The binder, a 116-residue nanobody, covers a largely helical surface on a PNT domain-containing protein from an arthropod. Methionines and alanines give this surface a nonpolar patch, accompanied by acidic and basic side chains and exposed backbone groups.

Target sequence: MPAQVPPLTPGTNKKMTEALKASFASWEKEQIKLNIVKDPREWNETAVEHWLSWAIREFSLEGVKLQQFCMRGKDICAMGKEAFLARAPPFMGDILWEHLEILQKGVEYTDCYPP

Starting binder sequence: EVKLVESGGGLVQPGGSLRLSCAASGSLSDAFIIGWYRQTPGKQRDLVADILSSGKIIYGDSVKGRFTISRDNTKNTVYLQMNSLKPEDTAVYYCYGLFRGDGGYWGQGTQVTVSS

The predicted pose of the binder on its target:
Amino acid sequence: MPAQVPPLTPGTNKKMTEALKASFASWEKEQIKLNIVKDPREWNETAVEHWLSWAIREFSLEGVKLQQFCMRGKDICAMGKEAFLARAPPFMGDILWEHLEILQKGVEYTDCYPP
Amino acid sequence: EVKLVESGGGLVQPGGSLRLSCAASGSLSDAFIIGWYRQTPGKQRDLVADILSSGKIIYGDSVKGRFTISRDNTKNTVYLQMNSLKPEDTAVYYCYGLFRGDGGYWGQGTQVTVSS
Repeated sequence: MPAQVPPLTPGTNKKMTEALKASFASWEKEQIKLNIVKDPREWNETAVEHWLSWAIREFSLEGVKLQQFCMRGKDICAMGKEAFLARAPPFMGDILWEHLEILQKGVEYTDCYPP
Repeated sequence: EVKLVESGGGLVQPGGSLRLSCAASGSLSDAFIIGWYRQTPGKQRDLVADILSSGKIIYGDSVKGRFTISRDNTKNTVYLQMNSLKPEDTAVYYCYGLFRGDGGYWGQGTQVTVSS
């Protein structure tokens, strides 16, 4: 049975972003368990694979194929949204891209405002 | 700054072949990703084929086995050989490159039309 993901619109995208933030604890637990660094630009291919596997399970991302993302995090973060979305089914890639941006912002905020 | 210029698009019958070229103004040895994407009206761009800096090639599922990407670094040109073309391959084909220190660049696109 395929998972139902609402279409992403400007209003729906905002709600999806809020739901994604509520799931941060799940990724943070997985990240710590697998000893994956926080900054996605520093991820090797294996770390990218772990992140995608987690996201596919967490959000039931049908049609997302790991083979389409066999590259390092630096390249994924740098390729731009359009090239990133081109390798995933509509709307499934948007969830991944949004989480990736949130992770990058988390690192940037920490660097600018140290404890 | 890098410019990417596609050529070789056109009208072809189903089952036919076509070869696209993309000339880059910058060195392809500086490309982390170089490849081809395609777009039909009203849809997002779809990956056709990428060559990564490691030499690894990633094909979109719908073209695997029928299309072949290659490059010639001495000519700063990347190629897409398209065989067994189908009407659903009709699209604007874009060259894309992610270059060291510069981010990603898109070409202007070349139209491929597969029609009986």

All structures are computed, and each binding outcome is a prediction drawn from the modelled interface, not a measurement. Numbering runs sequentially along each chain and follows no antibody scheme. Each step alters the reference, meaning the best design so far. Residues belong to the binder unless identified as the target's.

## Step 1: K56→L

Judged against the starting reference, K56→L confers diminished predicted binding. In CDR2, K56 forms a salt bridge with target E45 and a hydrogen bond to the backbone of target C70. Leucine rests against C70 but can make neither polar bond, which probably explains the loss. Framework D61 also stops packing against target K65.

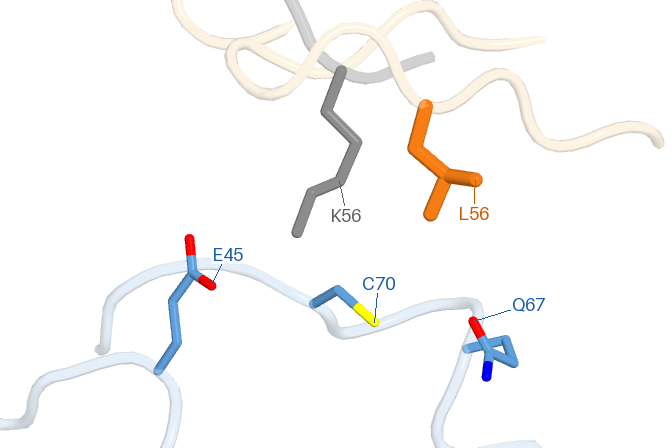
K56→L beside target E45, Q67 and C70, with the old side chain gray, the new one orange and target residues blue. Here and below, any dashes link polar atoms that lie close in one sampled model; the description keeps to bonds found in a majority of the models.

## Step 2: I33→Y

Introduced into the reference, I33→Y produces a large loss in predicted binding. I33 in CDR1 lies against target M79, whereas the tyrosine variant cannot be placed reliably on the target. The larger ring may not fit this nonpolar contact.

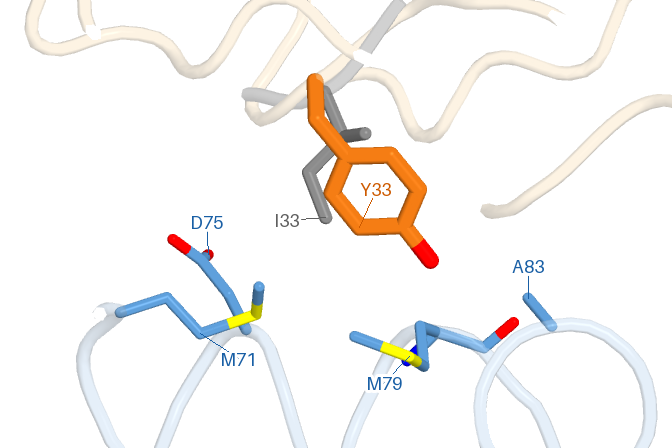
I33→Y overlaid on the reference pose, with target M71, D75, M79 and A83.

## Step 3: D50→E

The substitution D50→E helps predicted binding and is carried forward. Both acids form a salt bridge from CDR2 to target R87, and F32 in CDR1 now meets target K74. The longer side chain may let the binder settle differently while preserving the charge pair.

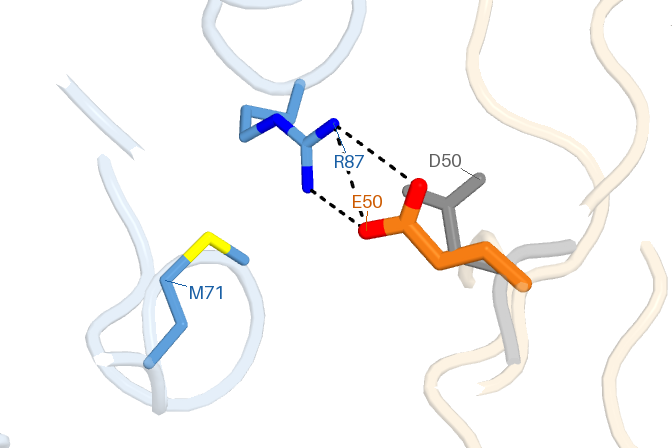
D50→E with target M71 and R87.

## Step 4: G103→W

Compared with the new reference, G103→W greatly diminishes predicted binding. G103 in CDR3 has no persistent target contact, and the variant has no dependable binding orientation. Lost contacts do not explain this, although the loop may need glycine's flexibility or small size.

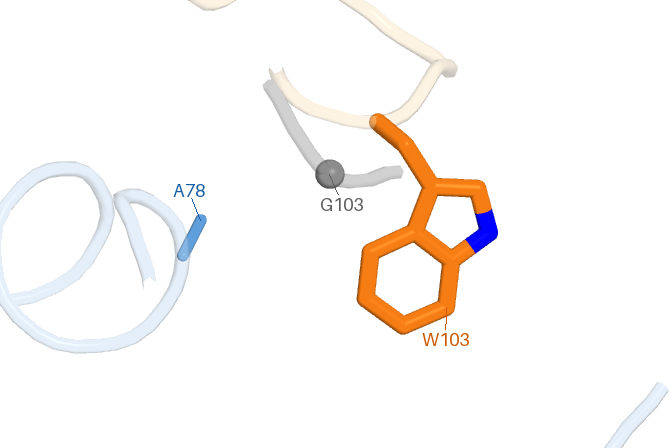
G103→W overlaid on the reference pose, with target A78.

## Step 5: Y96→H

In the reference, Y96→H produces a large loss in modelled binding. Y96 in CDR3 hydrogen-bonds to the backbone of target M79 and packs against target M79 and A83. With histidine the placement of the binder becomes uncertain, possibly because the shorter side chain cannot reach that backbone.

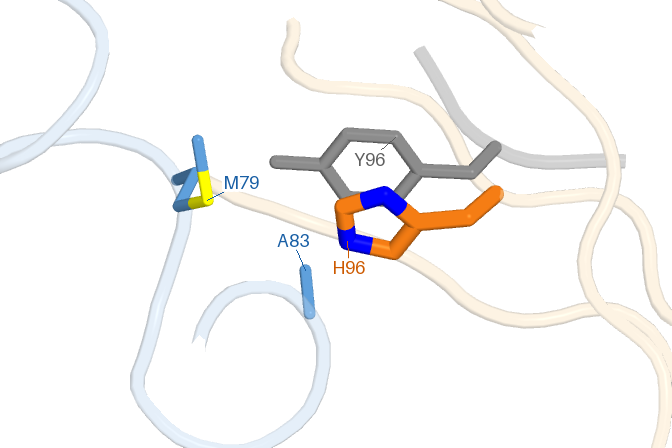
Y96→H with target M79 and A83.

## Step 6: Y96→F

Y96→F hurts predicted binding severely. Phenylalanine keeps the ring but lacks the hydroxyl able to bond to the backbone of target M79, and no reliable complex emerges. This suggests that aromatic packing alone is insufficient here.

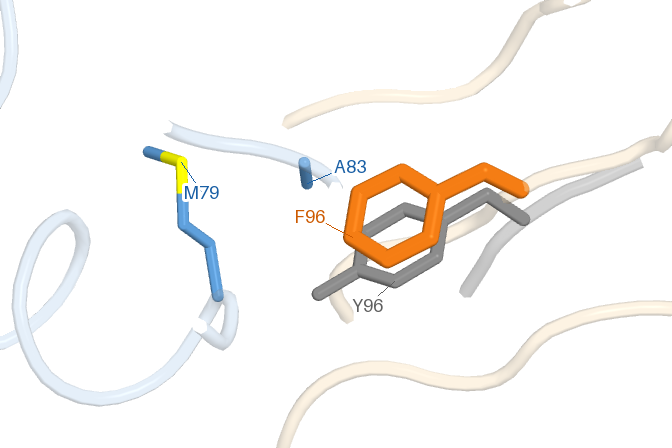
Y96→F with target M79 and A83.

## Step 7: K56→W

Judged against the reference, K56→W confers much weaker predicted binding. It removes the charge that pairs with target E45 and leaves the binding geometry unresolved. As with leucine, added nonpolar surface appears to be no replacement for the salt bridge.

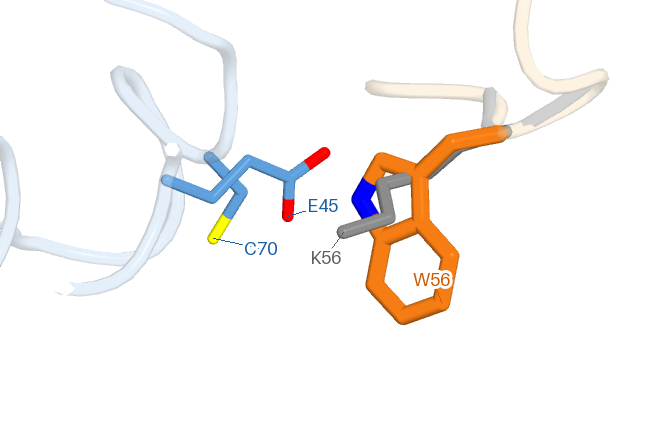
K56→W overlaid on the reference pose, with target E45 and C70.

## Step 8: K56→S

Introduced into the reference, K56→S produces a large drop in computed binding. Serine cannot reproduce the salt bridge to target E45, and the variant finds no convincing position. Since a small polar residue also fares poorly, lysine's charge and reach are the likely requirements.

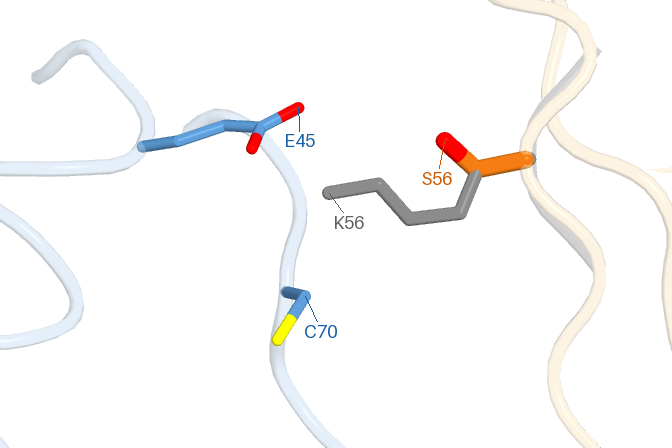
K56→S overlaid on the reference pose, with target E45 and C70.

## Step 9: Y96→S

Y96→S hurts predicted binding greatly, and the complex is no longer well defined. Serine has a hydroxyl, but no ring to cover target M79 and A83 or carry that hydroxyl to the backbone. Together, the substitutions at this position suggest that tyrosine's length and polar tip are needed in combination.

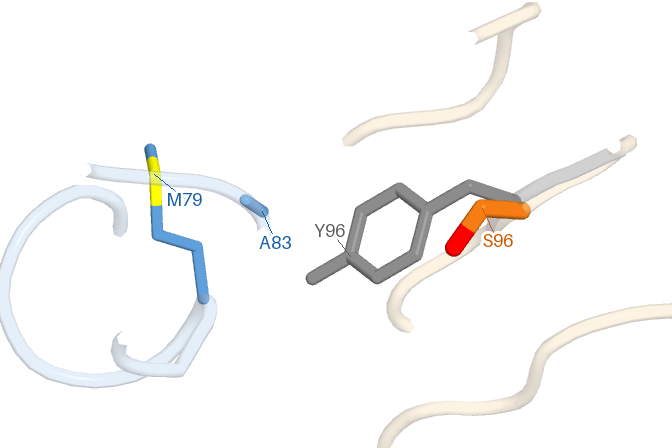
Y96→S overlaid on the reference pose, with target M79 and A83.

## Step 10: G104→N

Relative to the reference, G104→N confers improved predicted binding and is retained alongside E50. Glycine at this CDR3 position makes no lasting contact, whereas asparagine hydrogen-bonds to the backbone of target A78 and M79. Its amide plausibly satisfies backbone groups left exposed at the end of a target helix.

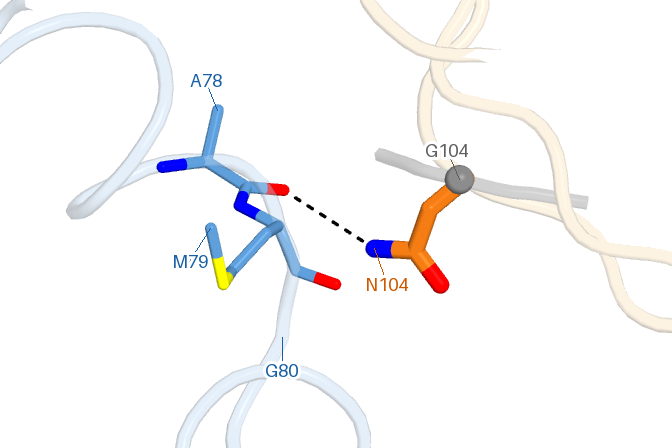
G104→N with target A78, M79 and G80.

## Step 11: L98→W

Introduced into the updated reference, L98→W produces a large loss in predicted binding. L98 in CDR3 sits against target D75 and A78, while the tryptophan variant has no trustworthy placement. The indole may be too bulky to lie against this helix.

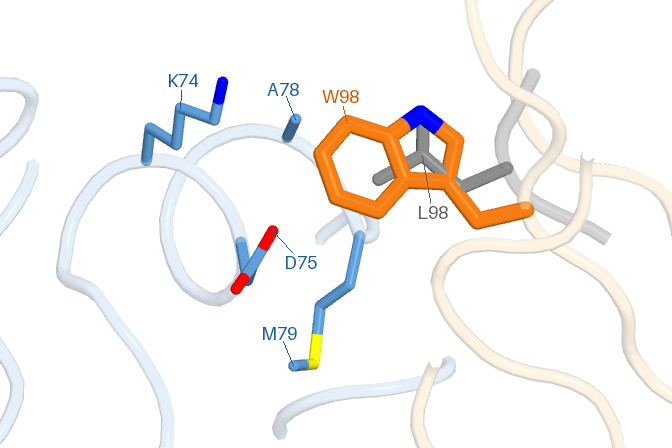
L98→W with target K74, D75, A78 and M79.

## Step 12: N104→L

N104→L hurts modelled binding severely. Leucine is close to asparagine in size, but its side chain cannot hydrogen-bond to the backbone of target A78 and M79, and the binder's orientation becomes uncertain. This supports a polar role for N104 beyond filling space.

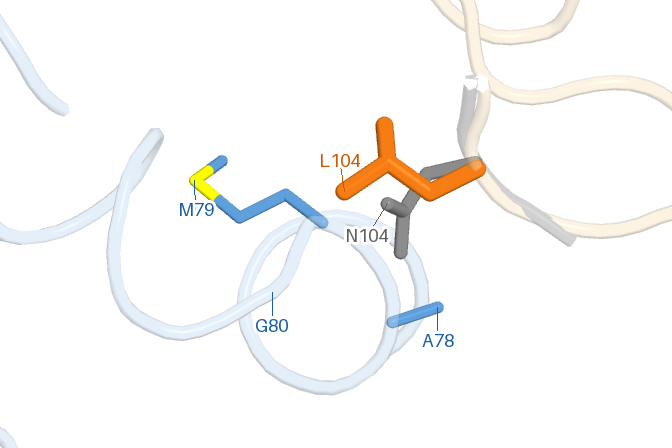
N104→L overlaid on the reference pose, with target A78, M79 and G80.

## Step 13: K56→V + I58→R

Judged against the reference, K56→V + I58→R confers greatly diminished predicted binding. In CDR2, K56 pairs with target E45 and I58 rests on target Q68; the variant yields no reliable arrangement. A nearby arginine evidently does not make up for the missing lysine, but the effects of the two substitutions cannot be separated.

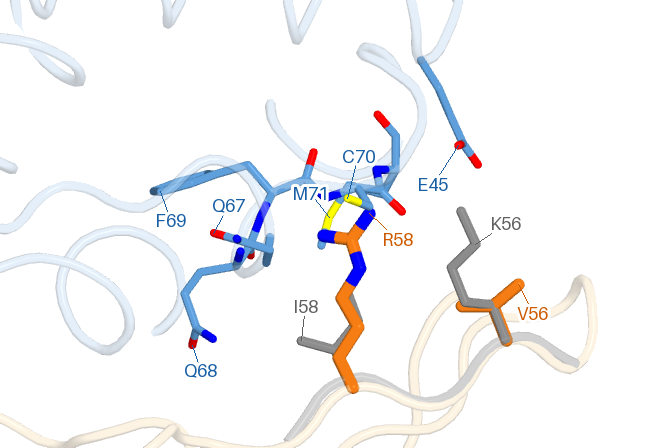
K56→V + I58→R overlaid on the reference pose, with target E45, Q67, Q68, F69, C70 and M71.

## Step 14: F32→W

In the reference, F32→W produces essentially no net change in predicted binding and is not retained. Either ring lies against target K74, while L98 loses its contact with target D75. A larger aromatic surface seems to offer no advantage at this CDR1 position.

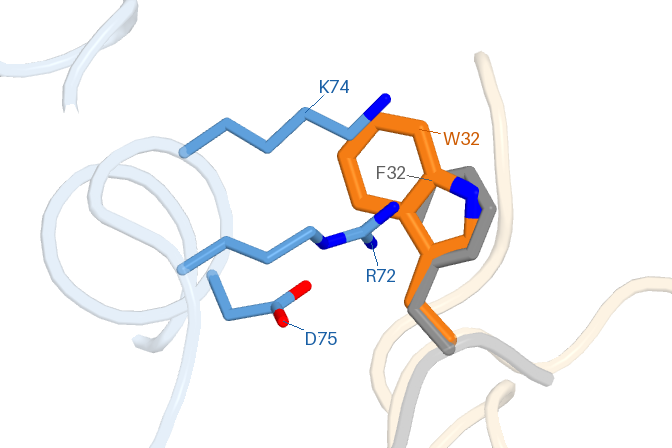
F32→W with target R72, K74 and D75.

## Step 15: K56→A + L98→N

K56→A + L98→N hurts predicted binding greatly. A56 loses the salt bridge to target E45 and makes no stable contact, while N98 trades packing on target D75 and A78 for a hydrogen bond to the A78 backbone. N104 loses its own bond to that backbone, and packing disappears between D61 and target K65 and between Y96 and target M79. The result fits the earlier K56 losses, but cannot be assigned to either substitution alone.

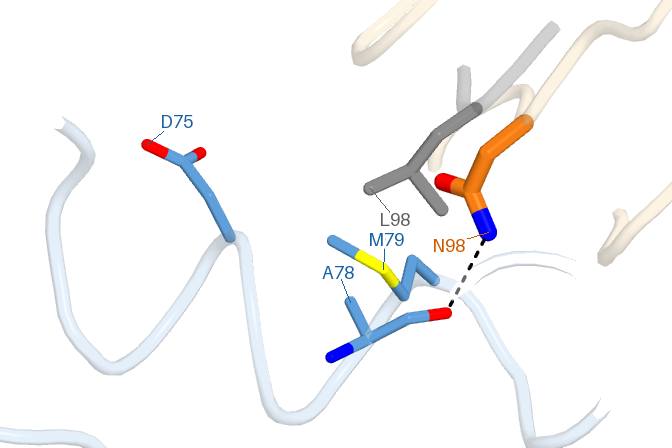
L98→N with target D75, A78 and M79.

## Step 16: F32→E + E50→D

Compared with the reference, F32→E + E50→D confers improved predicted binding, and both substitutions are carried forward. E32 replaces aromatic packing on target K74 with salt bridges to target R72 and K74, although it approaches the like charge of target D75. Position 50 returns to aspartate and keeps its salt bridge to target R87. The new charge pairs are a plausible source of the gain, but F32→E is not tested alone.

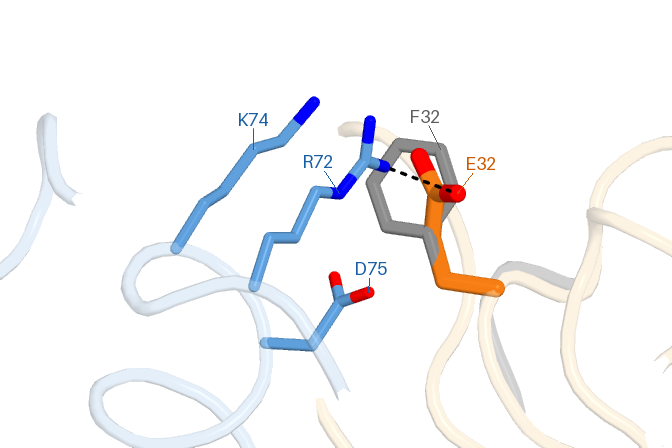
F32→E with target R72, K74 and D75.

## Step 17: Y59→H

Introduced into this reference, Y59→H produces no appreciable change in computed binding and is not kept. This CDR2 residue hydrogen-bonds to target Q68 through its own backbone, so the bond survives the exchange of rings.

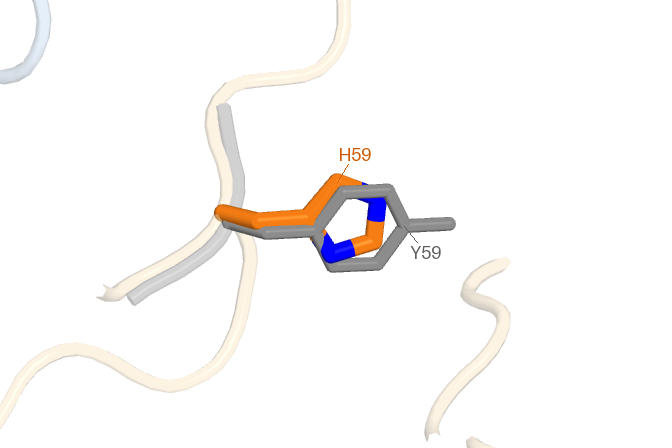
Y59→H, with no target residue close enough to be drawn.

## Step 18: Y59→S

Y59→S neither clearly helps nor hurts predicted binding, and the reference keeps tyrosine. The backbone bond to target Q68 persists without any ring, suggesting that this side chain contributes little to the interface.

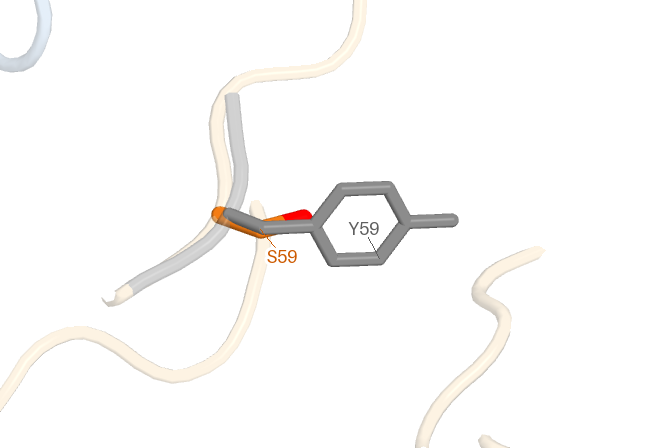
Y59→S, with no target residue near enough to appear.

## Step 19: I58→T

Judged against the reference, I58→T confers diminished predicted binding. Threonine still touches target Q68, but the K56 salt bridge to target E45, the Y59 backbone bond to target Q68 and the packing of L47 on target R87 are lost. The larger, nonpolar isoleucine may help hold this part of the binder in position.

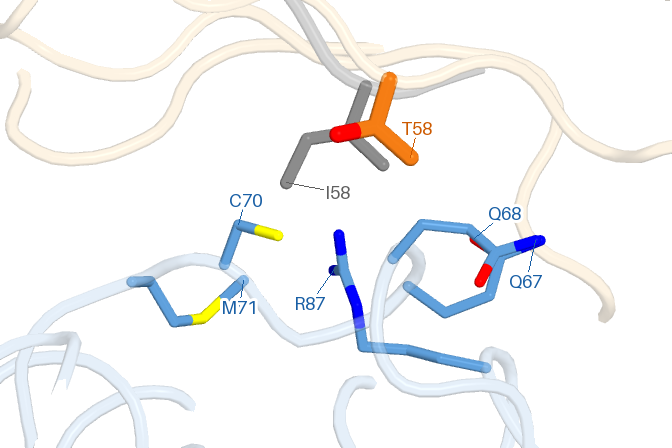
I58→T with target Q67, Q68, C70, M71 and R87.

## The resulting design and the target's preferences

The best design is the reference established in step 16. It differs from the start by F32→E + G104→N, has much better predicted binding, and forms a confidently modelled interface.

Final binder sequence: EVKLVESGGGLVQPGGSLRLSCAASGSLSDAEIIGWYRQTPGKQRDLVADILSSGKIIYGDSVKGRFTISRDNTKNTVYLQMNSLKPEDTAVYYCYGLFRGDGNYWGQGTQVTVSS

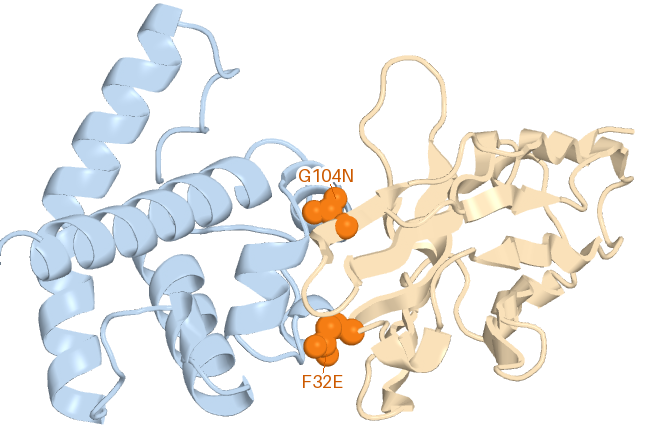
The final complex, with the target pale blue, the binder pale orange and the changed side chains, E32 and N104, as orange spheres.

The predictions favor complementary charges around the target's nonpolar patch. These include lysine at position 56 for target E45 and an acid at 50 for target R87. Glutamate at 32, tested together with D50, pairs with target R72 and K74. The framework, left unvaried, adds salt bridges from R45 to target E82 and from D61 to target K65, while Y37, Q44, L47 and W106 cover the target stretch from E82 to P90.

Around target A78 and M79, the predictions favor side chains that hydrogen-bond to the backbone, namely tyrosine at 96 and asparagine at 104. Medium-sized aliphatic residues suit positions 33, 58 and 98, whereas position 59 acts through its backbone and tolerates both replacements tried. The models argue against removing the charge at 56, replacing the hydrogen-bonding side chains at 96 and 104, shortening I58 to threonine, or placing large aromatic residues at 33, 98 or 103.